Nanobody variants against a bacterial cupin domain protein

The target is a bacterial (S)-ureidoglycine aminohydrolase cupin domain-containing protein: MIDLSVFTALSGIDLGQLKDKPTTLNPGQQEAAHSLWTSPDGVLEIGLWECTPGQFTADRSAAAEFCYFLEGRIVMTHLDGTKKTLGPGDAIMLPKGWKGTWEIQEHTRKIFVFFEG

The starting nanobody is: DVQLVESGGGLVQAGGSLRLSCAASGFTFDEYYDYWGRQAPGKGREWVSGIDLIRGETAYASSVKGRFTISRDNAKNTLYLQMNNLKPEDTALYYCARRVLSTPGLDYWGQGTQVTVSS

Backbone model:
Amino acid sequence: MIDLSVFTALSGIDLGQLKDKPTTLNPGQQEAAHSLWTSPDGVLEIGLWECTPGQFTADRSAAAEFCYFLEGRIVMTHLDGTKKTLGPGDAIMLPKGWKGTWEIQEHTRKIFVFFEG
Amino acid sequence: DVQLVESGGGLVQAGGSLRLSCAASGFTFDEYYDYWGRQAPGKGREWVSGIDLIRGETAYASSVKGRFTISRDNAKNTLYLQMNNLKPEDTALYYCARRVLSTPGLDYWGQGTQVTVSS
Repeated sequence: MIDLSVFTALSGIDLGQLKDKPTTLNPGQQEAAHSLWTSPDGVLEIGLWECTPGQFTADRSAAAEFCYFLEGRIVMTHLDGTKKTLGPGDAIMLPKGWKGTWEIQEHTRKIFVFFEG
Repeated sequence: DVQLVESGGGLVQAGGSLRLSCAASGFTFDEYYDYWGRQAPGKGREWVSGIDLIRGETAYASSVKGRFTISRDNAKNTLYLQMNNLKPEDTALYYCARRVLSTPGLDYWGQGTQVTVSS
């Protein structure tokens, strides 16, 4: 039996208590996340994430990540210094192995997909 | 300090059954995906079965579907694998693992329990 999962009002979903961001470069930066769906074999995850202003380091060695931003303003810097600026309605595909920093300029919310493949 | 401890392995005749347990301790509240894997001698690790915390949805590798059943007892913080109609090719080190959701690459592993299926 195929059971369809539907997620609505994504900007309004309560993601729970904000917690300190472990990889932050700016003390006091906080994040929250909520997993919406995991494939049966655990290879793929869909979820929501939010984060307060500040910078943090990120490492996608374990999984690629697709991001679609619902709110905020983000500058991503790849290890080679290349920068990408993103806001509401923008998306980015971070391939497996990507490393860099994120600068959260305004309170930011995204829907993400992690893929281990 | 987090810990996953497997038990219930052993030597069993083909066609027999075993029930594996994995006791989790030291974890704070988070969203998890819990799973069993196995590694036969000379082979890579193979995912066997998983269960997500969010919906309780279960999944199985095709090689074990219909024979193995994953379950979880939240009161005991314990993950189970019921293995029925065991075959010699099921011989492997079986380990449980816990992935912290929304945090790529943050998996915790047990040490494993040996299952040996004789003809």

Numbering runs sequentially along each chain and follows no antibody scheme. The target site centers on strand residues Ala33 to Thr38, the loop from Ser39 to Gly42, and Glu45. Around them lie Phe112 and Phe114 and the charged loop residues Lys19, Arg60 and Glu116. All structures and outcomes here are computed predictions, and no binding has been measured. Each design is compared with the parent sequence, the best one up to that point.

Phe29Tyr + Arg99Lys is superior to the start by the score and becomes the parent sequence. In CDR3, Lys99 keeps the salt bridge to target Glu116 but rests against Gly42, where arginine made a backbone hydrogen bond. Binder Tyr33 also loses its bond to Gly42, and CDR1 position 29 gives up a faint contact with target Lys19. These losses do not explain the gain.

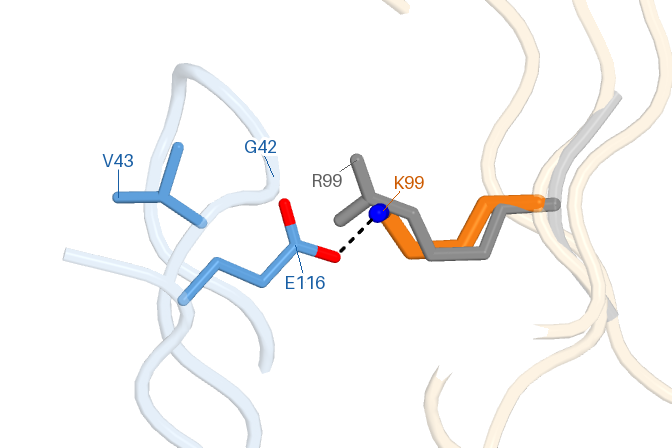
Arg99Lys near target Gly42 and Glu116, with the old side chain gray, the new one orange and target residues blue. Here and below, any dashes link polar atoms that lie close in one sampled model; the description keeps to bonds found in a majority of the models.

Ser102Arg + Pro104Met is predicted to destabilize the complex greatly. In the parent's CDR3, Ser102 hydrogen-bonds to target Glu45 through both backbone and side chain, and Pro104 lies against target Phe114. The variant cannot be placed reliably, so loss of the hydroxyl or of proline's rigidity is only a possible cause.

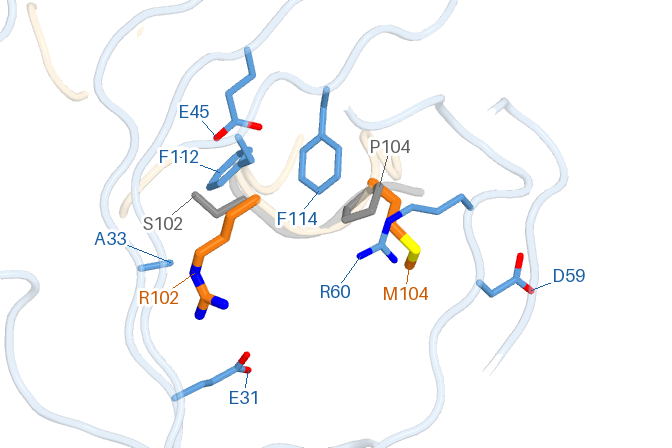
Ser102Arg + Pro104Met near target Glu45, Phe112 and Phe114.

Arg55Gly is far inferior by the score. This CDR2 arginine only grazes target Leu36, Trp37 and Thr38, yet without it no dependable binding mode emerges. Such light contacts hardly account for the drop; glycine may also loosen the loop.

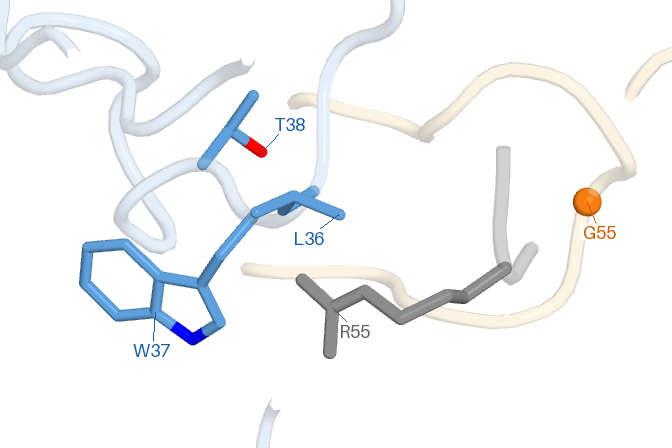
Arg55Gly overlaid on the parent pose, beside target Leu36, Trp37 and Thr38.

With Glu31His + Tyr33Gln, the predicted destabilization is large, and the binder's placement becomes uncertain. In the parent's CDR1, Glu31 hydrogen-bonds to target His34 and the Ser35 backbone, while Tyr33 bonds to the target Pro40 backbone and covers Asp41 and Gly42. The carboxylate, the aromatic ring or both may be needed.

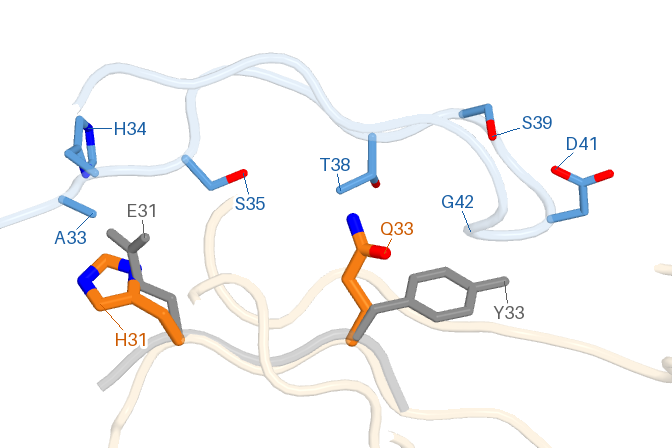
Glu31His + Tyr33Gln overlaid on the parent pose, near target His34, Ser35 and Asp41.

Leu101Gln alone is predicted to destabilize the complex severely. Leu101 in CDR3 nestles against target Ser35, Thr38 and Glu45, and the variant has no trustworthy pose. Although those neighbors are polar, the spot seems to favor nonpolar packing over an amide.

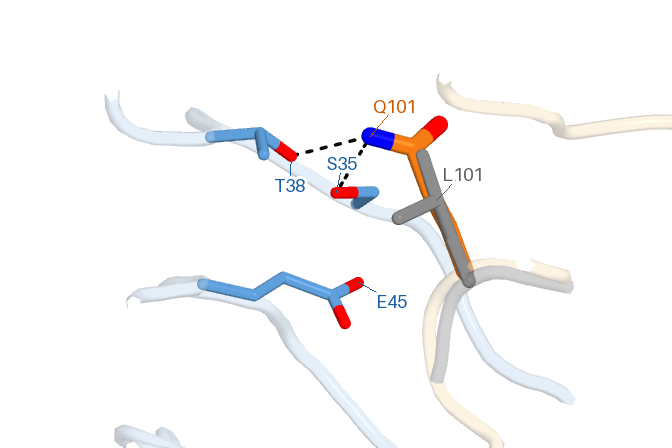
Leu101Gln among target Ser35, Thr38 and Glu45.

By the score, Arg55Met + Lys99Ser is much inferior. It removes two positive charges from the binder, including the partner of target Glu116. No reliable complex results, and the two costs cannot be separated.

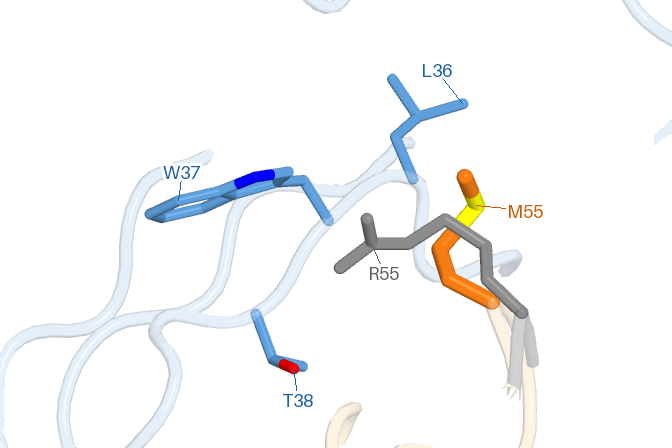
Arg55Met overlaid on the parent pose, beside target Leu36, Trp37 and Thr38.

Arg55Asp + Lys99Arg is also far inferior by the score, and its docking is unresolved. Binder Arg99 pairs with target Glu116 in the starting design, so suspicion falls on the charge reversal at 55, though this design does not isolate it.

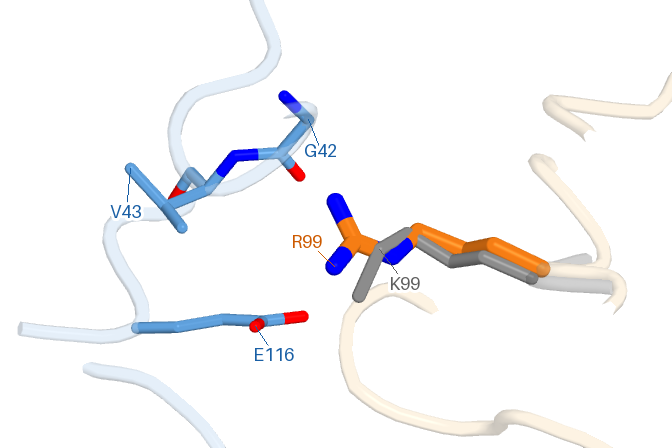
Lys99Arg overlaid on the parent pose, near target Gly42 and Glu116.

Ser102Tyr is predicted to destabilize the complex. The ring reaches target Ala33, Trp49, Phe112 and Phe114 and adds a hydrogen bond to Trp49, but only the backbone bond to Glu45 survives. The added packing apparently fails to repay the loss of serine's short hydroxyl link to that carboxylate.

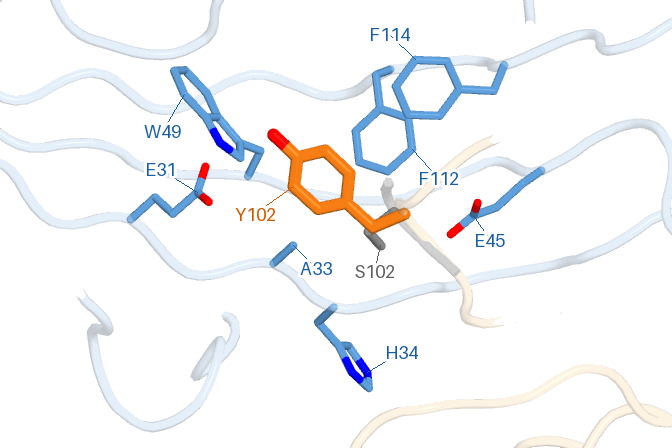
Ser102Tyr among target Glu45, Trp49, Phe112 and Phe114.

Glu31Asp + Pro104Leu proves far inferior by the score, with no credible placement. Aspartate keeps the charge but may fall short of target His34 and Ser35, while leucine frees the backbone beside target Phe114. Either could be responsible.

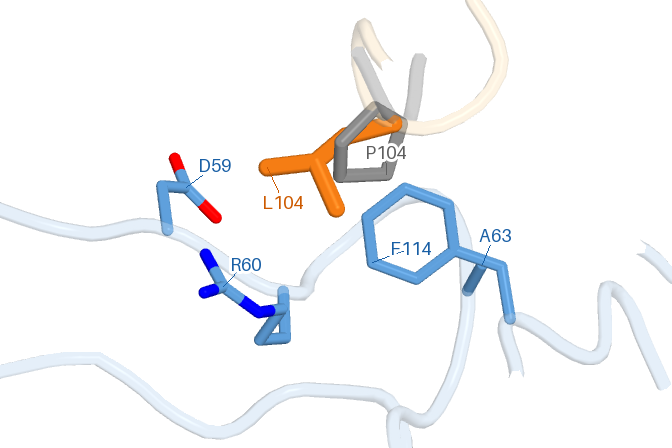
Pro104Leu near target Arg60 and Phe114.

For Ser102Arg + Pro104His, the prediction is strong destabilization. His104 stays against target Phe114 and gains a hydrogen bond to Arg60. However, Arg102 holds target Glu45 only through its backbone, forming no salt bridge, and binder Asp30 loses its pairing with target Lys19. The missing serine hydroxyl is again a plausible contributor.

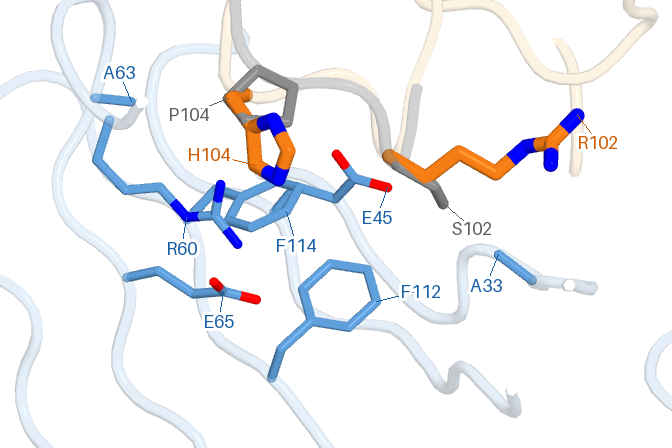
Ser102Arg + Pro104His near target Glu45, Arg60 and Phe114.

Asp30Trp + Arg55Trp is greatly inferior by the score. Trp30 forfeits the salt bridge to target Lys19 and finds no lasting partner, while Trp55 leans on target Phe7. That aromatic contact seems a poor exchange for two charged side chains.

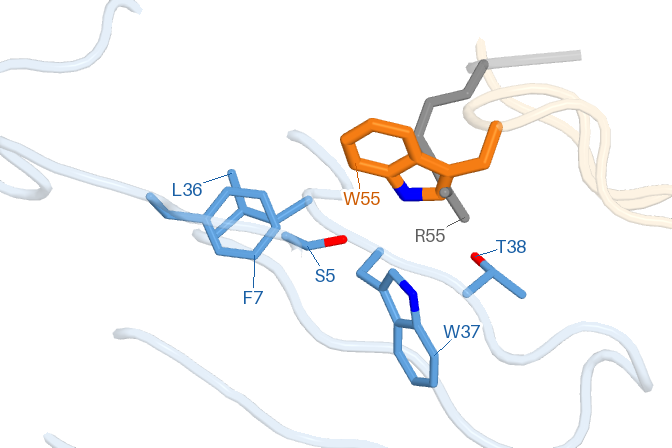
Arg55Trp near target Phe7, Leu36 and Trp37.

Leu101Ile + Pro104Thr is expected to destabilize the complex sharply, leaving its geometry uncertain. Both new residues branch next to the backbone, which may disturb the fit of CDR3 against target Ser35, Glu45 and Phe114.

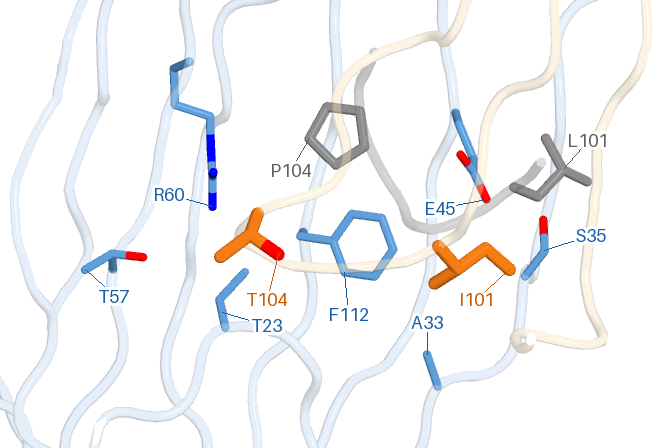
Leu101Ile + Pro104Thr near target Ser35, Glu45 and Arg60.

Tyr29Gln + Gly105Lys is predicted to stabilize the complex, and both substitutions are carried forward. Gln29 brushes target Lys19, and Lys105, like the glycine, only skims target Ala62. Binder Tyr33 regains its bond to the target Gly42 backbone, while binder Asp30 loses its salt bridge. These mixed changes give neither substitution clear credit.

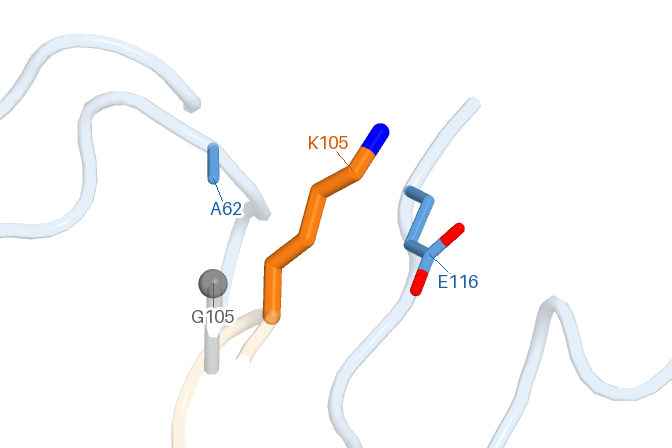
Gly105Lys near target Ala62 and Glu116.

Gln29Glu + Glu31Leu is far inferior to the new parent sequence by the score. No convincing pose is found. Leucine cannot accept the hydrogen bonds from target His34 and Ser35, a likely cost, although the new charge at binder position 29 may contribute.

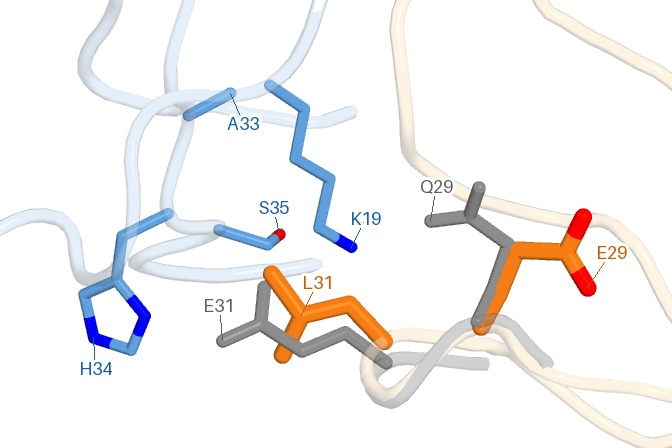
Gln29Glu + Glu31Leu overlaid on the parent pose, near target Lys19, His34 and Ser35.

Glu31His + Tyr33Gln, repeated on this parent, again brings a large predicted destabilization and no settled pose. Here the parent's Tyr33 both packs against and hydrogen-bonds to target Pro40, Asp41 and Gly42, a double role that flexible glutamine probably cannot fill. The Glu31 carboxylate is lost too.

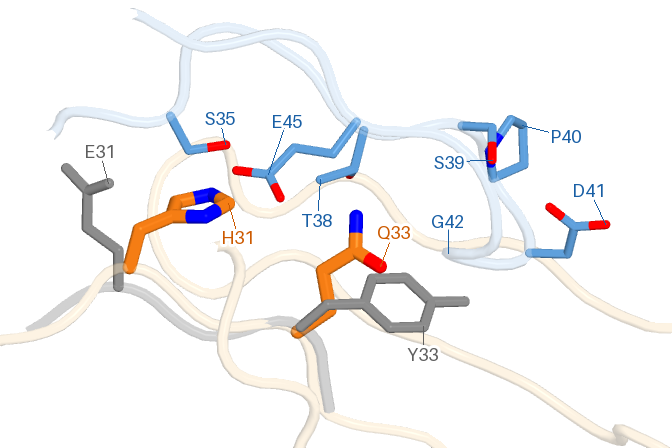
Glu31His + Tyr33Gln overlaid on the parent pose, near target Ser35 and Pro40 to Gly42.

Lys105Tyr is inferior by the score. The ring makes only glancing contact with target Thr23, Asp59 and Ala62, and binder Arg55 loses a hydrogen bond to the target Leu36 backbone. Lysine may better suit a rim with acidic residues nearby, though it forms no salt bridge there.

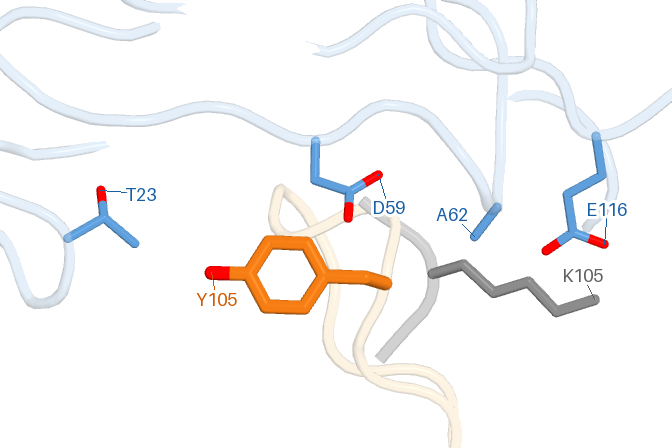
Lys105Tyr near target Thr23, Asp59, Ala62 and Glu116.

Ile54Leu + Pro104Tyr is predicted to destabilize the complex. Leu54 still meets target Ser35, and Tyr104 lies against target Arg60 and Phe114 as proline does, so the contacts leave the decline unexplained.

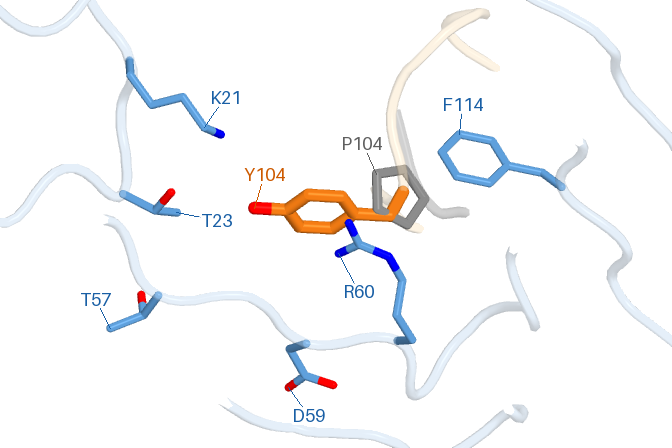
Pro104Tyr near target Arg60 and Phe114.

Ile54Leu + Ser102Asp comes out far inferior by the score and cannot be docked with confidence. Leu54 is compatible with a pose in the preceding design, which suggests repulsion between binder Asp102 and target Glu45, without isolating it.

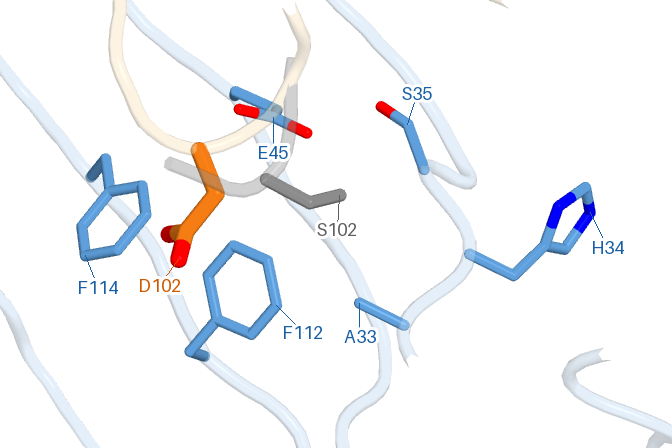
Ser102Asp overlaid on the parent pose, near target Glu45, Phe112 and Phe114.

Asp52Asn is superior by the score and is kept. This CDR2 position hydrogen-bonds to target Thr38 either way, and a neutral amide may be cheaper to bury than a carboxylate. Elsewhere, binder Ser102 gains packing against target Phe112, while binder Tyr33 loses its bond to Gly42 and binder Arg55 its packing against Trp37.

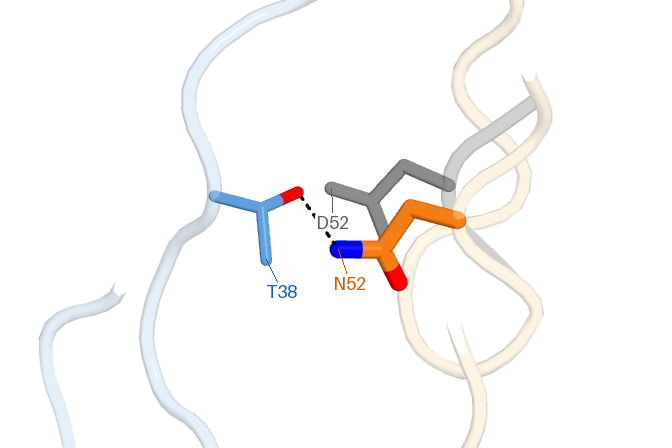
Asp52Asn beside target Thr38.

The best design overall carries Phe29Gln + Asp52Asn + Arg99Lys + Gly105Lys. It is far superior to the start by the score, and its interface is predicted with confidence. Its sequence is: DVQLVESGGGLVQAGGSLRLSCAASGFTQDEYYDYWGRQAPGKGREWVSGINLIRGETAYASSVKGRFTISRDNAKNTLYLQMNNLKPEDTALYYCARKVLSTPKLDYWGQGTQVTVSS

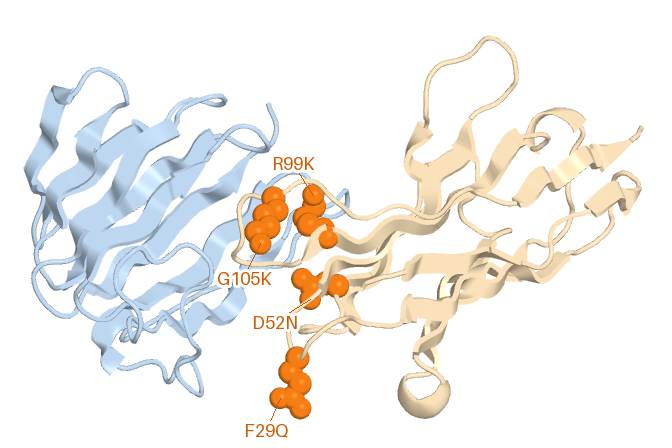
The final complex, with the target pale blue, the binder pale orange and side chains that differ from the start as orange spheres.

The predictions favor a binder whose CDR3 sets a nonpolar Leu101 against target Ser35, Thr38 and Glu45 and offers Glu45 the small hydroxyl of Ser102. In CDR2 they favor a neutral Asn52 at target Thr38 and a long, basic Arg55 reaching the target Leu36 backbone. Single substitutions support each of these choices.

The evidence from paired substitutions is less direct. It favors keeping the binder's Glu31 carboxylate at target His34 and Ser35, its Tyr33 ring over the target's Pro40 to Gly42 loop, a positive charge at 99 facing target Glu116, and a compact Pro104 against target Arg60 and Phe114. The predictions argue against bulk or charge at binder position 102, glutamine at 101, tyrosine in place of Lys105 and removal of Arg55. At this site, larger side chains that add contacts while sacrificing existing polar bonds are repeatedly predicted to destabilize the complex.